Mutating a minibinder against a RiboL-PSP-HEPN domain protein

The target is a RiboL-PSP-HEPN domain-containing protein from Rhizobium loti.

Target sequence: MEQDISLFILAAAKFEFFLVNRDIRFAHVTNVRGIRAVTGVNWSVIAVDVENRFPFASFDFAGRGILIFKETVPQYLTVAWGGALKWDSDNVPIDSWDRLLARSYAQLRNNVAHGNKHQMPAPFTYQRTLEFLPAGHALMDFVATQVFDEADWNTPIFN

Starting binder sequence: SSMEELIKRLKEDFAVLKERIDKKLEELKKTLSSEEFDSYFGRKYFFILSLSKAFSGTEAEKVIEEFAEFVFGRYDKFAKFLEEEEEKRKS

This is the structural model for those sequences.
């Protein structure tokens, strides 16, 4: 269980590195101590490339093992009225590749990162996160291999 | 253990990346483009920060720090090379 989370986090880091390493348009860039540092992935730009090759409206989400990202958004921890922690979710429909990547995938990655380092309300975060992990791997592999034709994105040789 | 497997994977990945970085730096010496140099290292910096953030305080932290030291050292060395080449052009 801990191994699955750690390996997912590594795969996500490699995936996001692969994207920004392939095309600087896929990156948000800023100046950090004189270096033009990549600070994040520009999902809106990536989503255009995904849409052009695999239109969202006709995509077989179930066949690719990523339907869960279209139908549900991972829950996230918020501060409730009165300061208590609670689980919440957006009611934003996932009707585009931009929303699927930027909201569903990005929230999964954030949830997994929090679960790796902090005491969370375990049954809700842990259980929901584990349900999304296989779909997260499938999504990363689909984008890297089918949209960008890179079979080796998750190996020691990034080319 | 799961942490042992992670560390093994990181070491394998870092060995490949170190080789690619050195090969790329030889290419960049031919073009002398500071913009390409900064962009290249900015992307490697992102990868290092992502891993450091995720694995800070774990047994993997040291392996990640050693890779960061390699990358930072190569950046500093190449930046000095570019400064020396600029001074030659002025004379």
């Amino acid at each position: 269980m801990e191994q699955d989370i750690s390996l997912f986090i590594l795969a996500a880091a490699k995936f996001e590195f692969f994207l920004v390493n392939r095309d600087i348009r896929f990156a948000h860039v800023t100046n950090v101590r004189g270096i033009r540092a990549v600070t994040g992935v520009n999902w809106s730009v990536i989503a255009v490339d995904v849409e052009n090759r695999f239109p969202f409206a006709s995509f077989d989400f179930a066949g690719r093992g990523i339907l869960i990202f279209k139908e549900t958004v991972p829950q996230y921890l918020t501060v409730a009225w009165g300061g208590a922690l609670k689980w919440d979710s957006d009611n934003v429909p996932i009707d585009s590749w931009d929303r699927l990547l930027a909201r569903s995938y990005a929230q999964l990655r954030n949830n997994v990162a929090h679960g790796n380092k902090h005491q969370m309300p375990a049954p809700f975060t842990y259980q929901r996160t584990l349900e999304f992990l296989p779909a997260g791997h499938a999504l990363m592999d689909f984008v890297a291999t089918q949209v960008f034709d890179e079979a080796d994105w998750n190996t020691p040789i990034f080319n | 253990s799961s942490m042992e497997e992670l560390i093994k994977r990181l070491k394998e990945d870092f060995a490949v990346l170190k080789e690619r970085i050195d090969k790329k730096l030889e290419e960049l010496k031919k073009t002398l483009s500071s913009e390409e140099f900064d962009s290249y290292f900015g992307r490697k910096y992102f990868f290092i920060l992502s891993l450091s953030k995720a694995f800070s305080g774990t047994e993997a932290e040291k392996v990640i720090e050693e890779f960061a030291e390699f990358v930072f050292g190569r950046y500093d060395k190449f930046a000095k090379f570019l400064e020396e080449e600029e001074e030659k052009r002025k004379s």

All structures and effects described here are computed predictions of the binding interface, not measurements.

The binder mutant R9→M, Y45→W, F46→V is predicted to be severely damaging. In the parent sequence, R9 sits near the like-charged target K14, Y45 lies against target V32 and A37, and F46 nestles among target E16, V20 and the V38 to V41 strand. The mutant cannot be placed reliably. Valine may leave the F46 site underfilled, but the mutations are not tested separately.

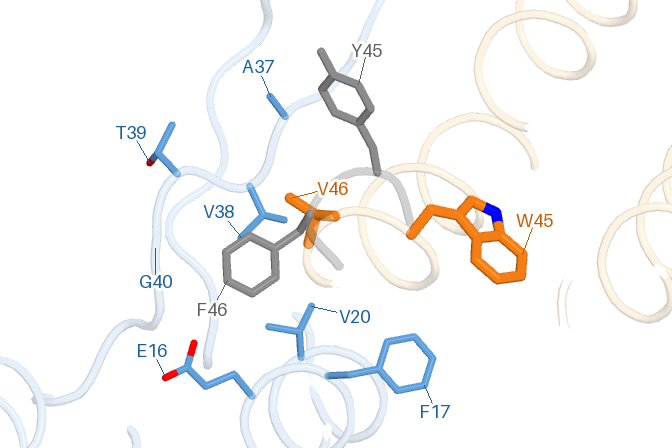
Binder F46→V and Y45→W near target E16, V20 and A37 to G40, with old side chains gray, new ones orange and target residues blue. In every panel, a dashed line is a polar contact in that particular model; only those that persist from model to model count as bonds in the text.

Combining D13→E, S52→L and F55→V gives a mutant that comes out behind in the prediction, with an uncertain binding position. Originally, D13 forms a salt bridge with target K14, S52 grazes target K117, and F55 covers target S6 and I9. A displaced charge or reduced hydrophobic cover could be responsible.

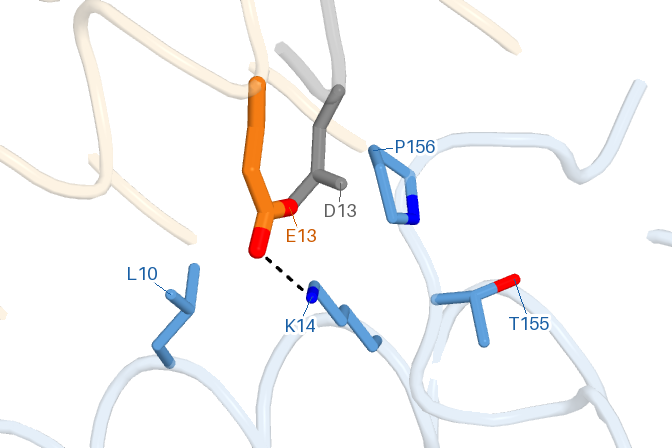
Binder D13→E beside target L10, K14 and P156.

With Y45→M, F47→Q and S56→D, the binder is predicted to bind far more weakly, and no dependable arrangement emerges. Y45 gives up its ring, and S56, a loop residue at the fringe of target K117, becomes charged. F47 normally rests on target A13, K14 and F17, a largely nonpolar surface that probably suits glutamine poorly, though its share of the loss is unknown.

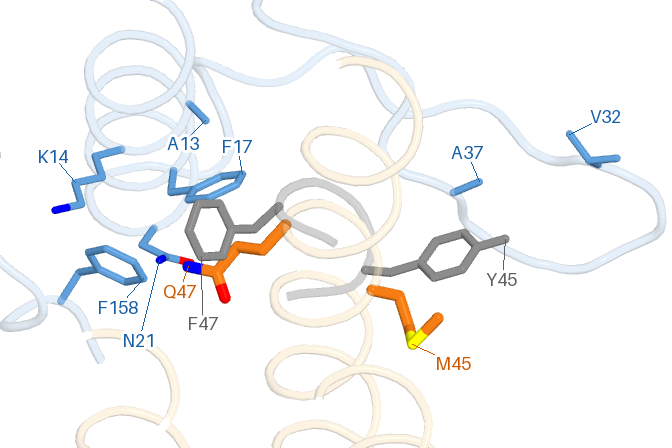
Binder F47→Q and Y45→M near target A13, K14, F17, V32 and A37.

S2→N is predicted to be tolerated. Serine, at the start of the binder's first helix, touches target Q3, whereas asparagine finds no lasting partner. Binder L17 also leaves target F158, so both contacts seem dispensable. The parent sequence is kept.

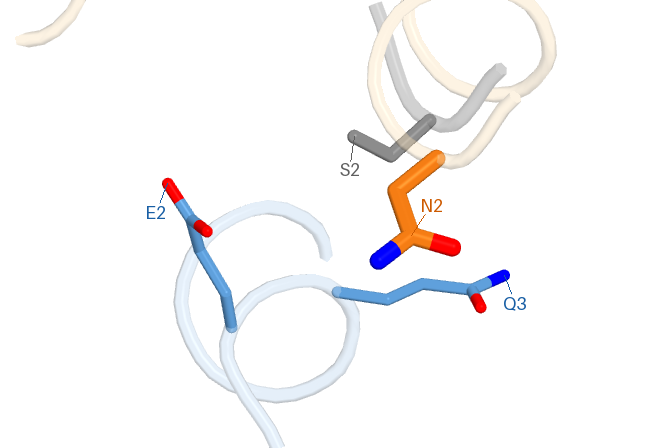
Binder S2→N beside target E2 and Q3.

D38→E likewise comes out level in the prediction and is not retained. Aspartate in the second helix brushes target R36, and the longer glutamate only skims G34 to R36. Binder R20 gains a hydrogen bond to the target I157 backbone, perhaps offsetting packing lost by binder L17, R43 and Y45.

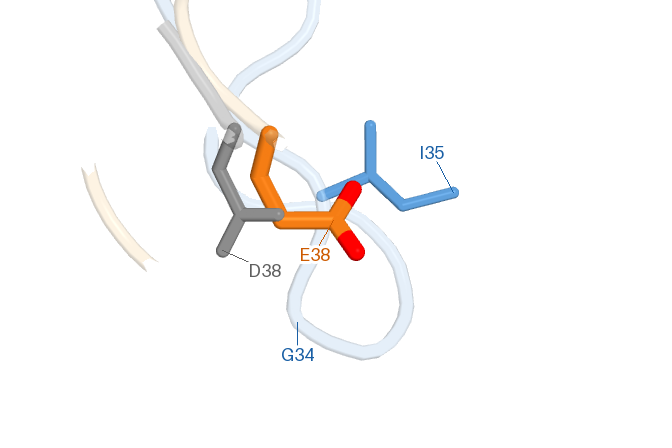
Binder D38→E near target G34 and I35.

The R43→H mutant is predicted to bind more weakly. Arginine stretches across target V20, N21, I24 and V38. Histidine hydrogen-bonds to the V20 backbone but no longer reaches N21 or I24, and the neighboring binder K44 loses its hydrogen bond to N21. A compact, rigid ring appears to fit this surface less well.

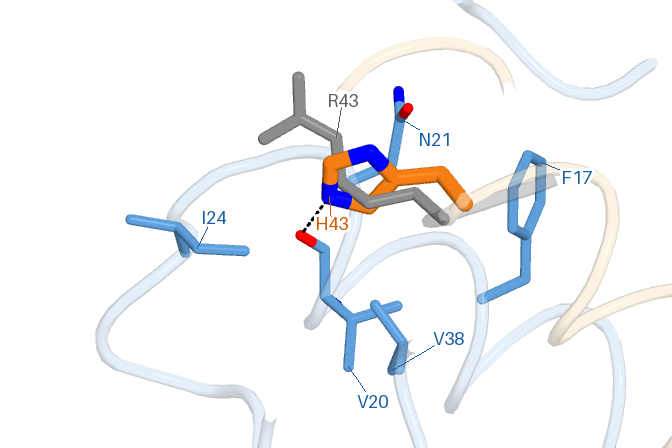
Binder R43→H among target V20, N21, I24 and V38.

Y75→F, in the third helix, is predicted to be damaging. Tyrosine lies against target I35, and removing just its hydroxyl leaves the complex poorly defined. That contact alone does not explain the result.

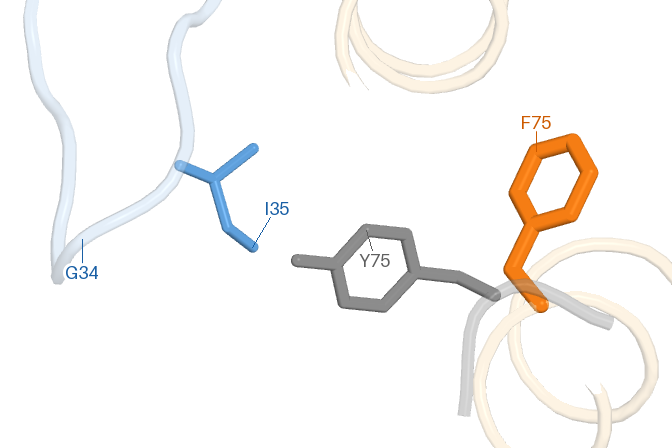
Binder Y75→F beside target G34 and I35.

Together, L6→V, D13→K and R43→L come out far behind in the prediction, without a credible docked structure. Valine shortens the side chain touching target L10, leucine replaces the arginine spanning target V20 to I24, and lysine puts a positive charge where target K14 had an acidic partner. Repulsion is a plausible contributor, but is not isolated.

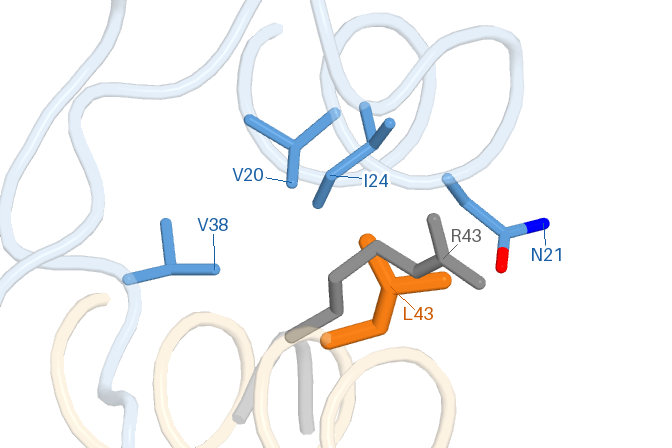
Binder R43→L among target V20, N21, I24 and V38.

The combination Y40→E, S50→K, F72→Y is predicted to be advantageous and becomes the parent sequence. S50 hardly reaches target A13, whereas lysine lies along A13 and E16 and forms a salt bridge with E16, despite the nearby positive target R109. Position 40 has no stable contact before or after, and position 72 loses a faint one with target I35. Binder Y75 also leaves I35, and F46 leaves target V41. The salt bridge is the most visible gain, although credit belongs to the set.

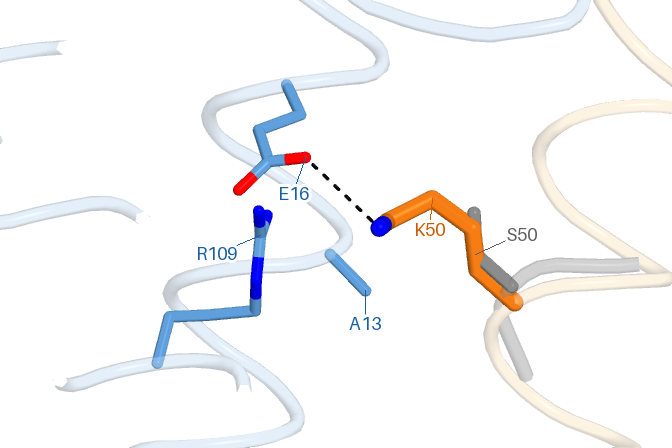
Binder S50→K with target A13, E16 and R109.

Against this new parent sequence, R43→F comes out behind in the prediction. Arginine here hydrogen-bonds to the target V20 backbone while lying over V20, N21 and I24. Phenylalanine keeps that packing and adds V38, but cannot make the bond. Binder S39 gains a hydrogen bond to target R36, while L17 loses target F17. Since histidine made the backbone bond and also fell behind, ring shape may be the shared problem.

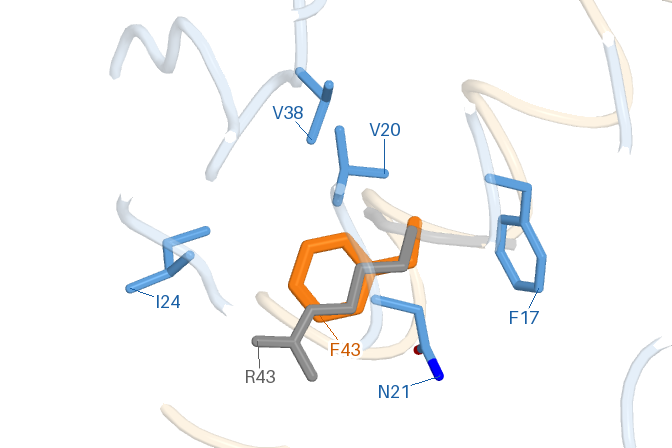
Binder R43→F among target V20, N21, I24 and V38.

On its own, D13→E is predicted to weaken binding. The salt bridge with target K14 survives, but the contact with target P156 goes, and a new hydrogen bond from binder R9 to the target N154 backbone does not compensate. Length apparently matters here as well as charge.

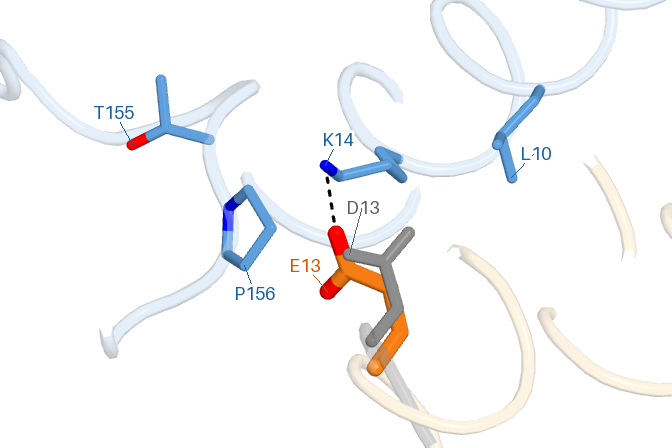
Binder D13→E near target K14, T155 and P156.

The G42→A mutant is predicted to bind more tightly and is carried forward. Glycine makes only glancing contact with target R36 and V38, while alanine's methyl group settles against R36 and A37. It probably fills a small gap beside the target strand, and may also steady the second helix, since alanine favors helices more than glycine does.

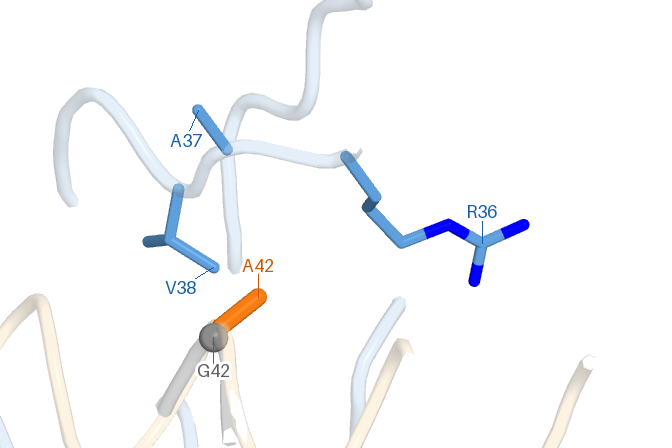
Binder G42→A against target R36, A37 and V38.

D13→W is predicted to be strongly damaging. Tryptophan spreads over target L10, A13, K14 and F17 but gives up the salt bridge with K14. Binder F47 loses target K14 and I157, and A42 loses target R36, although V16 and F46 add some packing. Broader contact seems a poor exchange for a short, charge-matched side chain.

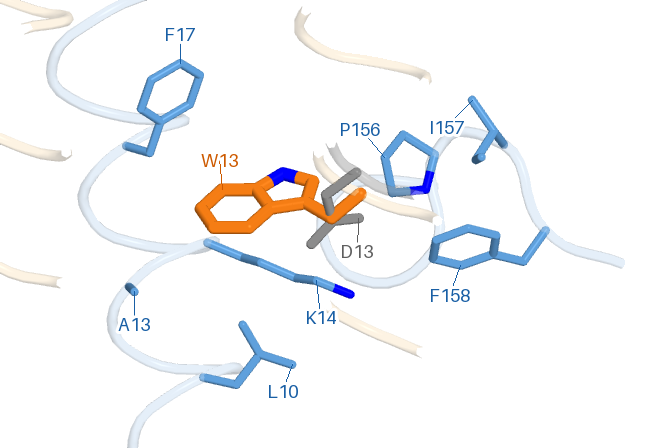
Binder D13→W among target L10, A13, K14 and F17.

S39→L comes out ahead in the prediction and joins the parent sequence. Serine scarcely meets target R36, whereas leucine reaches target I24, and binder D38 now leans on R36. Pairing these hydrophobic side chains plausibly outweighs the contacts that binder V16, R20 and F47 lose with target P156 to F158.

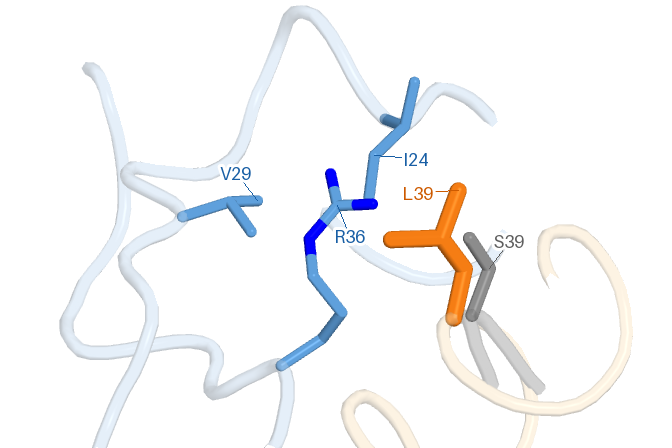
Binder S39→L near target I24, V29 and R36.

R43→I is predicted to be tolerated, with no gain to carry forward. Isoleucine drops the packing and backbone hydrogen bond at target V20, keeps N21 and I24, and adds F17. Binder K44 loses target F17 and F46 loses target E16, while E12 picks up target P156. In this background neither arginine's charge nor its hydrogen bond seems essential, and an aliphatic chain can stand in.

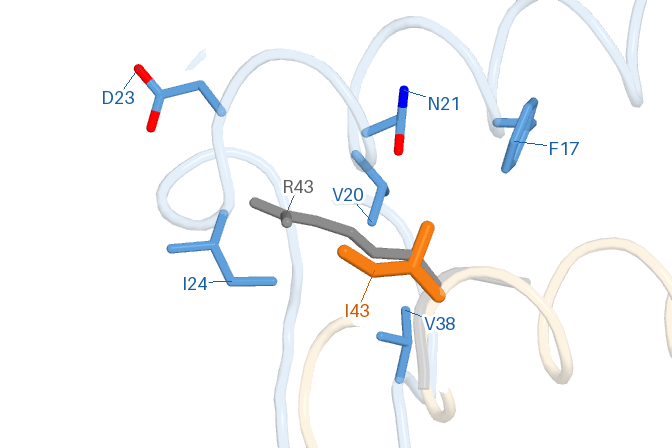
Binder R43→I among target F17, V20, N21 and I24.

K53→G also makes no clear difference in the prediction, and the parent sequence stays. Neither residue holds a persistent contact with the target, so there is little at the interface to lose.

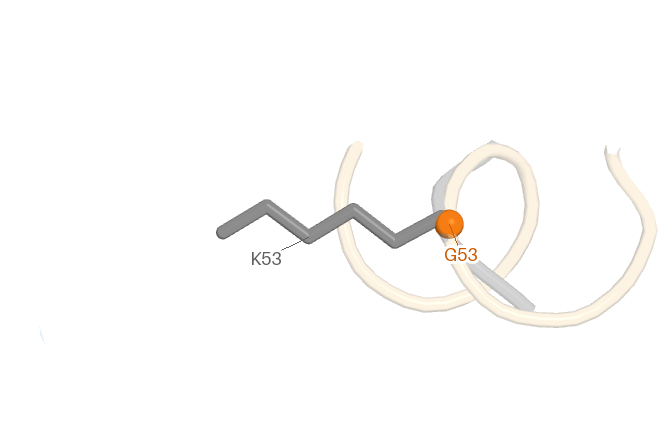
Binder K53→G, with no target residue close enough to be drawn.

The best design carries S39→L, Y40→E, G42→A, S50→K and F72→Y. It comes out far ahead of the starting binder, with a confidently predicted interface.

Final binder sequence: SSMEELIKRLKEDFAVLKERIDKKLEELKKTLSSEEFDLEFARKYFFILKLSKAFSGTEAEKVIEEFAEFVYGRYDKFAKFLEEEEEKRKS

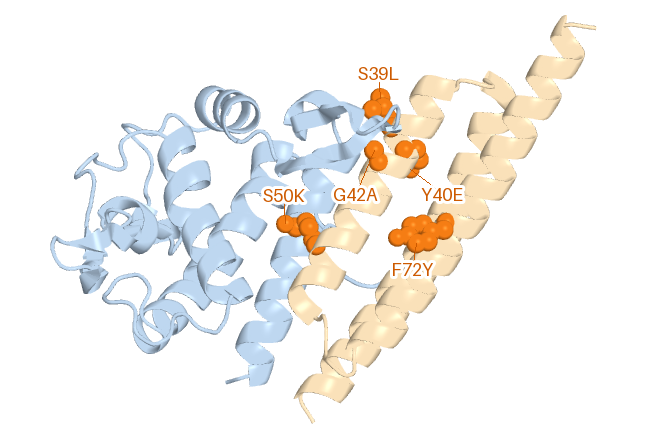
The final complex, with the target pale blue, the binder pale orange and side chains that differ from the start as orange spheres.

For this target, the predictions favor a binder whose second helix covers the target helix from A13 to I24 and the adjacent R36 to G40 strand. Binder F46 and F47 supply central aromatic packing, and F55 covers target S6 and I9. These are worth keeping, though each was replaced only alongside other mutations. Around them, the favored choices are a small alanine at binder position 42 against target A37, a hydrophobic leucine at 39 against target I24, and arginine or isoleucine at 43, with binder K44 hydrogen-bonding to target N21.

The predictions also favor complementary charges: a short aspartate at binder position 13 for target K14 and, on evidence from a combined mutant, lysine at 50 for target E16. Binder positions 2, 38 and 53 accept the replacements tried. The changes to avoid are aromatic rings at 43, longer or bulkier residues at 13 and, for less clear reasons, removal of the Y75 hydroxyl.